The target was the Nu1 subunit of terminase, a phage DNA packaging protein from Alphaproteobacteria: MDNVVTAKQLADLIGITTEHVRRHQQAGVVFKTGRDKYLLRESIRGYCEHLRGVASGRGGDSAVATLTAERARQAREHADNTALKNAALRKELVPATDVVRGWADILTKVRAALLAVPSRVWQQAPHLTAEDKNIIDAELRLALAALGEGE

The starting design was a 93-residue minibinder: SDEERVDRFEELFDKVKDNVKKIAEDFAKLASGKFPSEEDKEIMKEIERNAKELVEDGPEGLEVLEEIGENGGKQERASEILERIEEFDEMLN

Here is the predicted structure of the unmutated complex.
């Protein structure tokens, strides 16, 4: 599904009427980019955040009329950021946060891979005592736990 | 400077990569059964040492990368670092 949808498509997707889509657009909750054109991903996110705000009782979003112009500006900035991200991938420009997440994922994979190796090795090493195997397993597990705990 | 931080990350990346390879090689030595028990114990100590270095260097690499991001990150060097990370990911498979 493209990121641009009609009011009817958006309404059907999130389970509200097209009138409610218009009201949420006027309230800055969902994002219109043209005549009968809504930003799908941004509008779903905005609607989910709205529902969380209502459920939590946080009233910071009640100043809706003042926020309508600010929400339209934020929607344009988000679209510009998406275009920049796509251009960065084409031109090998990458957000620093993607590199950080990539390294964190590697550390998790290293932990998983190294924890999986001993079981195969122990099948091939009958000359090692059970105590030797337990010591290495415990030390390896301890050392590798820091890599996978949400660094 | 950001150049120094990138150089530091490259050092940590190489150390982590080397530590992973050494641990895998040492497990293969243990599995071979070709060494006397005293040498097997030294191999186990080497595995422990390399694993402890991983615990220090892996997270330090993450901190260095976060510092680059906080200072407005040089985007051109980010793609080079990501390519290195992807090579390492393939080695792990």
């Amino acid at each position: 599904m493209d990121n641009v949808v009609t009011a009817k498509q958006l309404a059907d997707l999130i389970g509200i009427t097209t009138e409610h889509v218009r009201r949420h657009q006027q309230a800055g909750v969902v994002f219109k980019t043209g005549r009968d054109k809504y930003l799908l991903r941004e509008s779903i996110r905005g609607y989910c955040e709205h529902l969380r705000g209502v459920a939590s009782g946080r009233g910071g979003d009640s100043a809706v009329a003042t926020l309508t112009a600010e929400r339209a500006r934020q929607a344009r900035e988000h679209a510009d950021n998406t275009a920049l991200k796509n251009a960065a991938l084409r031109k090998e420009l990458v957000p620093a946060t993607d590199v950080v997440r990539g390294w964190a994922d590697i550390l998790t994979k290293v932990r998983a891979a190294l924890l999986a190796v001993p079981s195969r090795v122990w099948q091939q090493a009958p000359h090692l005592t059970a105590e030797d195997k337990n010591i290495i397993d415990a030390e390896l597990r301890l050392a590798l736990a820091a890599l996978g705990e949400g660094e | 400077s950001d150049e120094e931080r990138v150089d530091r990350f490259e050092e940590l990346f190489d150390k982590v990569k080397d530590n992973v390879k050494k641990i895998a090689e040492d497990f293969a030595k243990l599995a071979s059964g070709k060494f006397p028990s005293e040498e097997d114990k030294e191999i186990m100590k080497e595995i422990e040492r390399n694993a402890k270095e991983l615990v220090e260097d892996g997270p330090e690499g993450l901190e260095v990368l976060e510092e680059i991001g906080e200072n407005g990150g040089k985007q051109e060097r980010a793609s080079e670092i990501l390519e290195r990370i992807e090579e390492f990911d393939e080695m792990l498979n």

The site was mostly helical and hydrophobic. All three binder helices gathered around the target's Trp103. Helix 1 continued toward target Val121 and His127, helix 2 ran past target Ile136, Glu139 and Leu147, and helix 3 covered the target from Val94 to Val110. Every structure and binding outcome here was computed, not measured.

## Mutant 1: V16I

Val16, in binder helix 1, rested against target Trp103. For V16I, predicted binding was lower than for the starting design. No reliable bound arrangement emerged, so contacts could not explain the loss, though there may have been no room for an extra carbon.

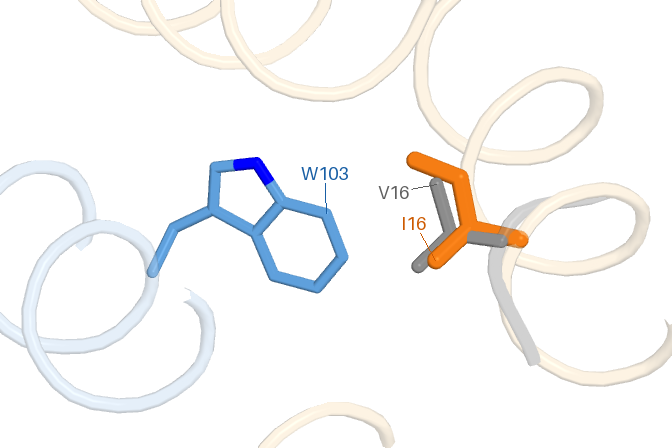
V16I overlaid on the earlier pose near Trp103, with the old side chain gray, the new one orange and the target blue. Dashes in these pictures mark polar contacts in a single prediction; the discussion ignores those that don't recur across predictions.

## Mutant 2: G58Y

Gly58, in binder helix 2, hydrogen-bonded to target Trp103 through its backbone. When G58Y was introduced into the starting design, predicted binding declined. The complex could not be modelled with confidence. A bulky ring plausibly crowded a spot where glycine had allowed a close approach.

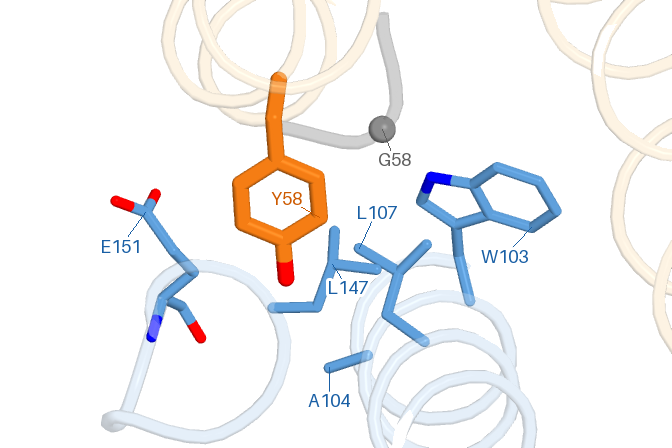
G58Y overlaid on the earlier pose, among target Trp103, Ala104, Leu107 and Leu147.

## Mutant 3: F13W

The binder's Phe13 also leaned on target Trp103. The predicted result for F13W was a loss relative to the starting design. The binder found no convincing placement, perhaps because the larger ring did not fit.

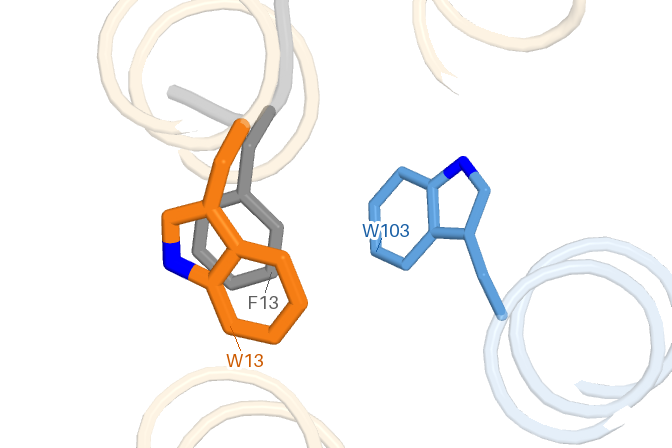
F13W beside target Trp103.

## Mutant 4: F9I/P59A

Binder Phe9 touched target Trp103, and binder Pro59 touched target Leu147. For F9I/P59A, predicted binding was about steady, and the starting design stayed in place.

Ile9 only grazed the tryptophan, and Ala59 had no lasting partner. Other contacts came and went: binder Ile47 reached target Ile136, for instance, while binder Val16 left the tryptophan. These shifts may have cancelled out.

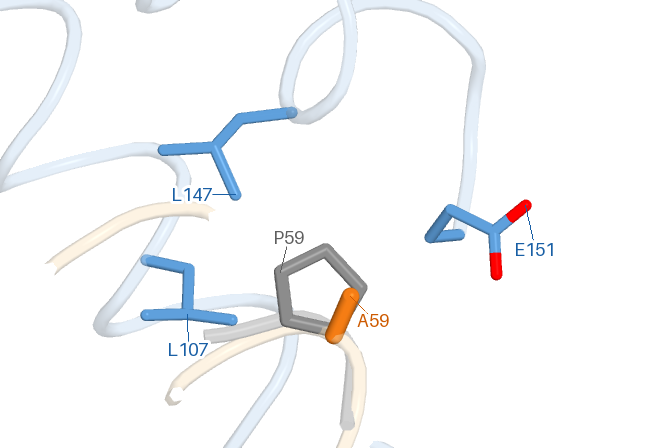
P59A with target Leu107, Leu147 and Glu151.

## Mutant 5: D40Y/I81V

Binder Asp40 hydrogen-bonded to target His127 and touched neighbouring Leu128, while binder Ile81 met target Val99. When D40Y/I81V was introduced, predicted binding declined. There was no trustworthy complex to inspect, and either change could have been responsible.

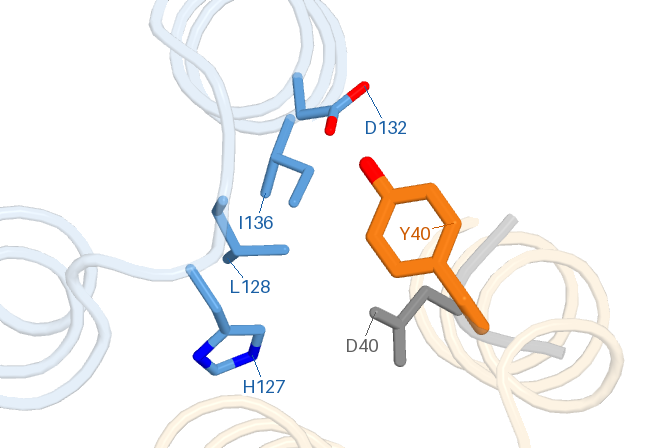
D40Y near target His127, Leu128, Asp132 and Ile136.

## Mutant 6: F88L

Phe88, in binder helix 3, lay against target Trp103 and Ile106. The prediction for F88L was rough parity with the starting design, and the change was not kept. Leucine preserved both contacts, suggesting that a hydrophobic side chain could serve here without being aromatic.

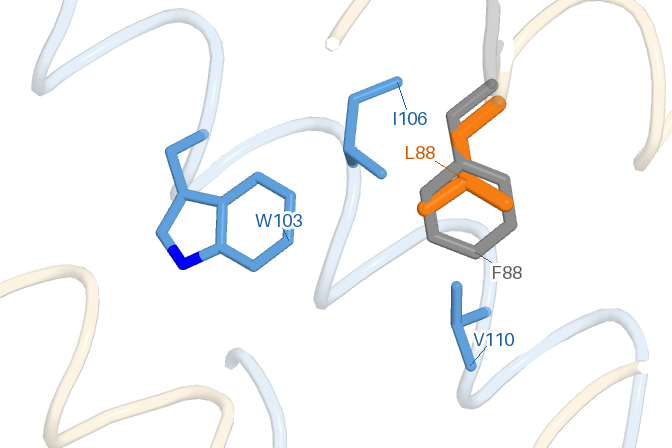
F88L with target Trp103, Ile106 and Val110.

## Mutant 7: V16Q

This change put a polar amide in place of binder Val16, next to target Trp103. For V16Q, predicted binding was lower, with no dependable bound structure. Glutamine and isoleucine differ in polarity but are both larger than valine, so limited space could account for both results.

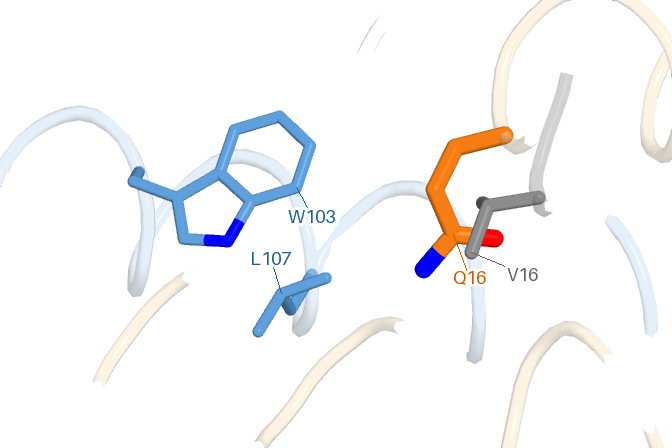
V16Q near target Trp103 and Leu107.

## Mutant 8: I85F

Ile85, in binder helix 3, touched target Gly102, Trp103 and Ile106. When I85F was introduced, predicted binding improved, making this the best design so far.

Phe85 kept those partners and added target Val99, although binder Asp89 and Leu92 slipped off target Ile106. Glycine leaves a shallow hollow on a helix surface, and the flat ring probably covered the one at target Gly102 more fully.

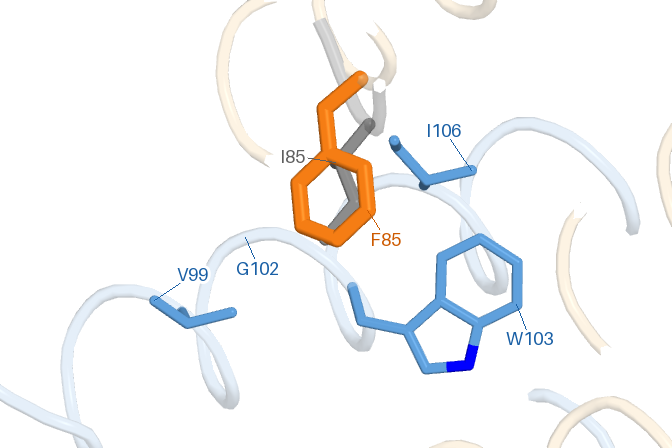
I85F against target Val99, Gly102, Trp103 and Ile106.

## Mutant 9: E66W

Binder Glu66 sat against target Val100. For E66W, the computed result was near parity with the I85F design, which remained the base. The tryptophan merely brushed the valine, so its large hydrophobic surface apparently went unused.

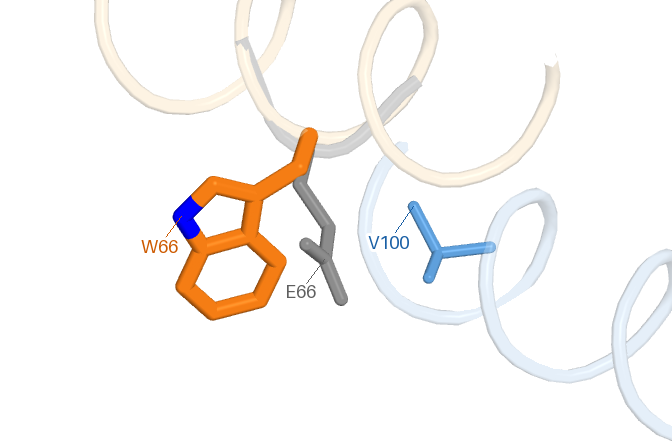
E66W beside target Val100.

## Mutant 10: P59N/A78F

Binder Pro59 contacted target Leu147, and binder Ala78 contacted target Val94. For P59N/A78F, predicted binding was higher, and both changes were carried forward with I85F.

Asn59 hydrogen-bonded to the backbone of target Ala146 and Gly148, while nearby binder Leu54 and Val55 settled against target Leu147. Phe78 spread across target Val94, Pro95, Ala96 and Val99. An amide suits exposed backbone and a ring suits a nonpolar patch, so either or both could have helped.

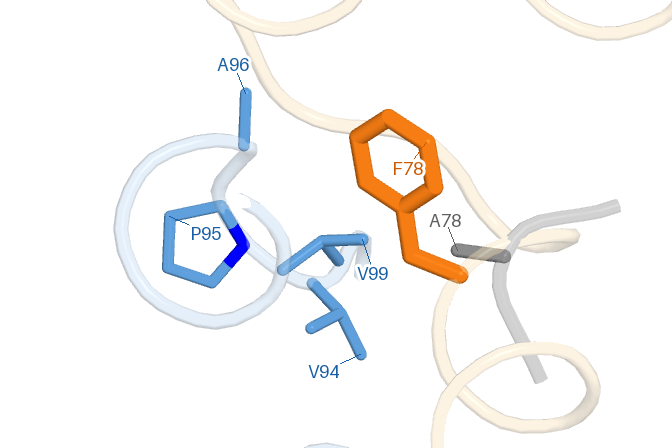
A78F with target Val94, Pro95, Ala96 and Val99.

## Mutant 11: D40E/G73D

Binder Asp40 hydrogen-bonded to target His127, and Gly73, in a binder loop, shared a backbone hydrogen bond with target Ala96. When D40E/G73D was introduced into the best design so far, predicted binding held about steady, and neither change was retained.

Glu40 kept the histidine bond. Asp73 had no stable contact, and the backbone bond from binder Gln75 to target Val94 disappeared. The contacts did not explain why these losses were tolerated.

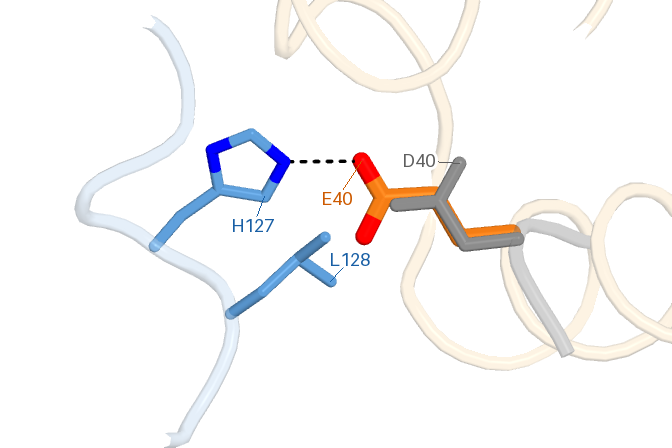
D40E near target His127 and Leu128.

## Mutant 12: E48I

Glu48, in binder helix 2, pressed against target Glu139, bringing two negative charges together. The predicted result for E48I was a large gain over the best design so far, and the change was kept.

Ile48 nestled against target Ile136, Glu139 and Leu140. Binder Phe27 also gained contact with target Ile136, and binder Gly33 and Pro36 engaged target His127. The likely benefit was twofold: isoleucine removed a repulsion and supplied a nonpolar surface matching its neighbours.

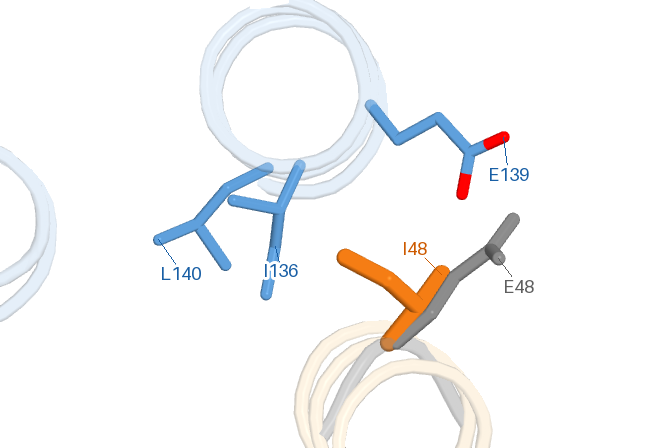
E48I among target Ile136, Glu139 and Leu140, with the old binder overlaid on the new pose.

## Mutant 13: G58E

Binder Gly58 still made its backbone hydrogen bond to target Trp103. For G58E, predicted binding was far lower than for the design carrying E48I.

Glu58 kept that bond and touched target Trp103, Leu107 and Leu147, but the recent gains at binder Phe27, Gly33 and Pro36 vanished. Together with G58Y, this suggested little room for a side chain, and placing a charge among hydrophobic residues probably added to the cost.

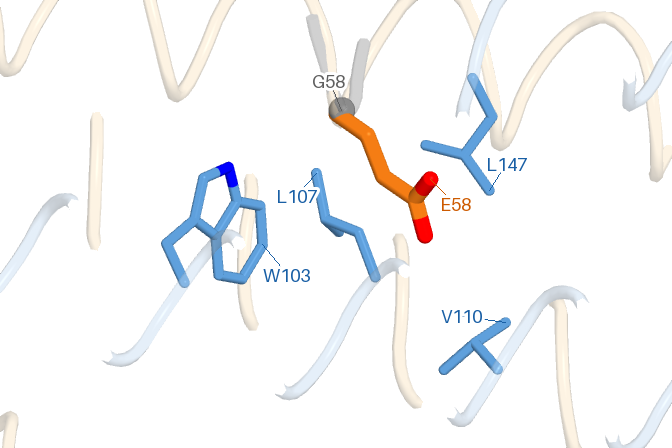
G58E among target Trp103, Leu107, Val110 and Leu147.

## Mutant 14: L30V/K74R

Binder Leu30 hydrogen-bonded through its backbone to target His127, and binder Lys74 lay along target Leu93, Val94 and Pro95. When L30V/K74R was introduced, predicted binding declined.

Val30 kept its bond and touched target Leu128. Arg74 bonded to the backbone of target Leu93 but left neighbouring Val94. Despite other new contacts, the recent gains at binder Phe27, Gly33 and Pro36 were again lost, which may have mattered more. Neither change could be blamed alone.

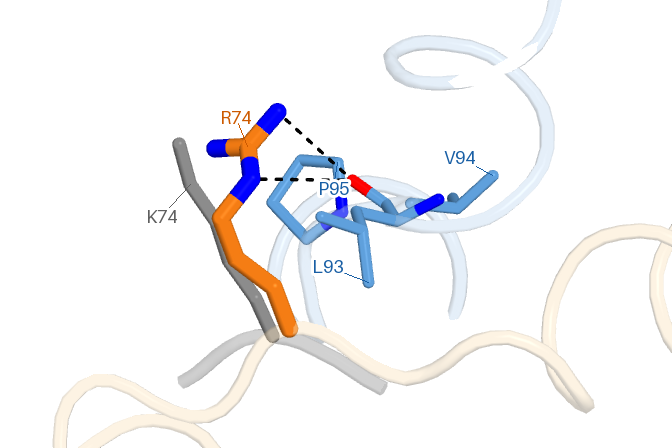
K74R alongside target Leu93, Val94 and Pro95.

## Mutant 15: F88R

Binder Phe88 now rested on target Ile106 and Val110. The predicted result for F88R was a loss relative to the best design so far. Arg88 kept the isoleucine contact, lost the valine and brought its positive charge near target Lys109. Repulsion and poorer hydrophobic coverage could explain why it fared differently from leucine.

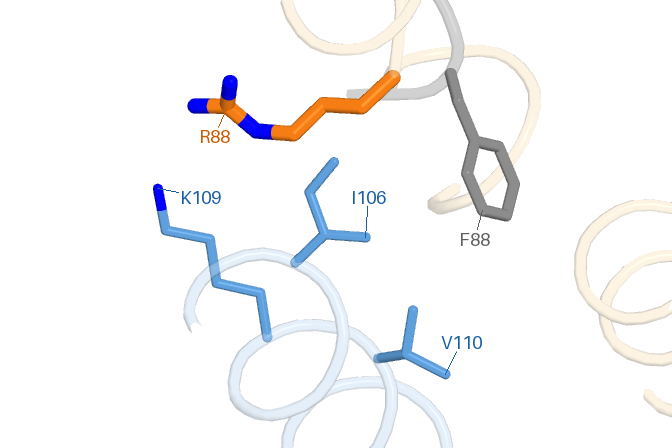
F88R near target Ile106, Lys109 and Val110.

## Mutant 16: F9Y/G58E

Binder Phe9 and Gly58 both met target Trp103, through side chain and backbone respectively. For F9Y/G58E, predicted binding was far lower.

Both interactions survived, but Glu58 pressed on target Leu107 and Leu147, and binder Leu54 lost target Val110 and Leu147. G58E alone had produced a large drop, making it the likely cause and leaving the tyrosine's effect unclear.

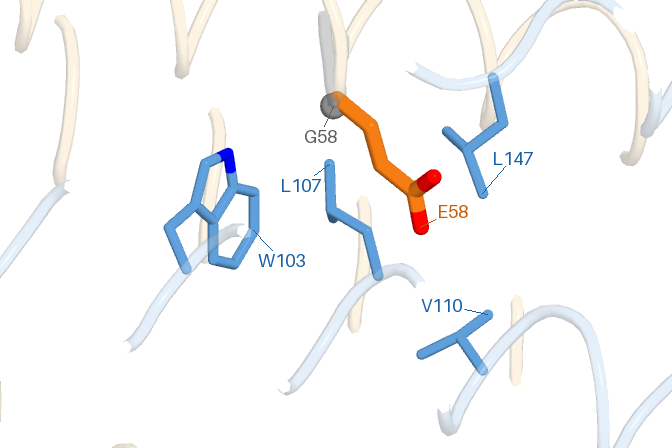
G58E in the double mutant, with target Trp103, Leu107, Val110 and Leu147.

## What this target wants from a binder

The best design overall carried E48I/P59N/A78F/I85F and was predicted to bind far better than the start: SDEERVDRFEELFDKVKDNVKKIAEDFAKLASGKFPSEEDKEIMKEIIRNAKELVEDGNEGLEVLEEIGENGGKQERFSEILERFEEFDEMLN

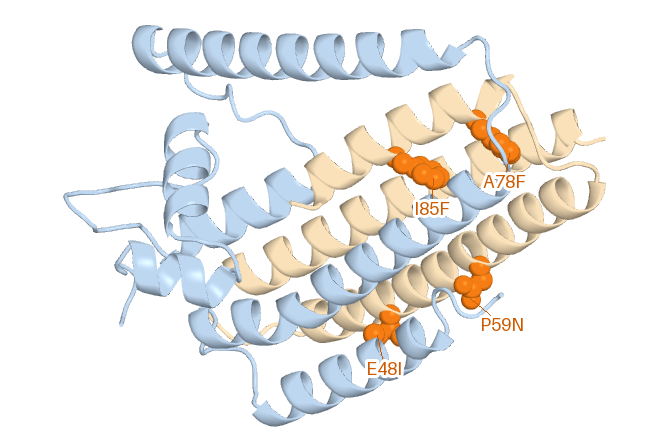
The final complex, with the target pale blue, the binder pale orange and side chains that differ from the start as orange spheres.

The predictions favored a closely fitted hydrophobic cluster around target Trp103, including binder Phe9, Phe13, Val16, Leu62, Leu65 and Phe85, with glycine at position 58. A second cluster set binder Phe27 and Ile48 against target Ile136 and Leu140. At the edges, binder Asn59 and Phe78 were favored as a pair, one bonding to backbone and the other covering nonpolar surface. Binder position 88 accepted either phenylalanine or leucine.

The predictions disfavored larger side chains at binder positions 13, 16 and 58. They also argued against like charges across the interface, whether an acid at binder position 48 facing target Glu139 or a base at binder position 88 facing target Lys109.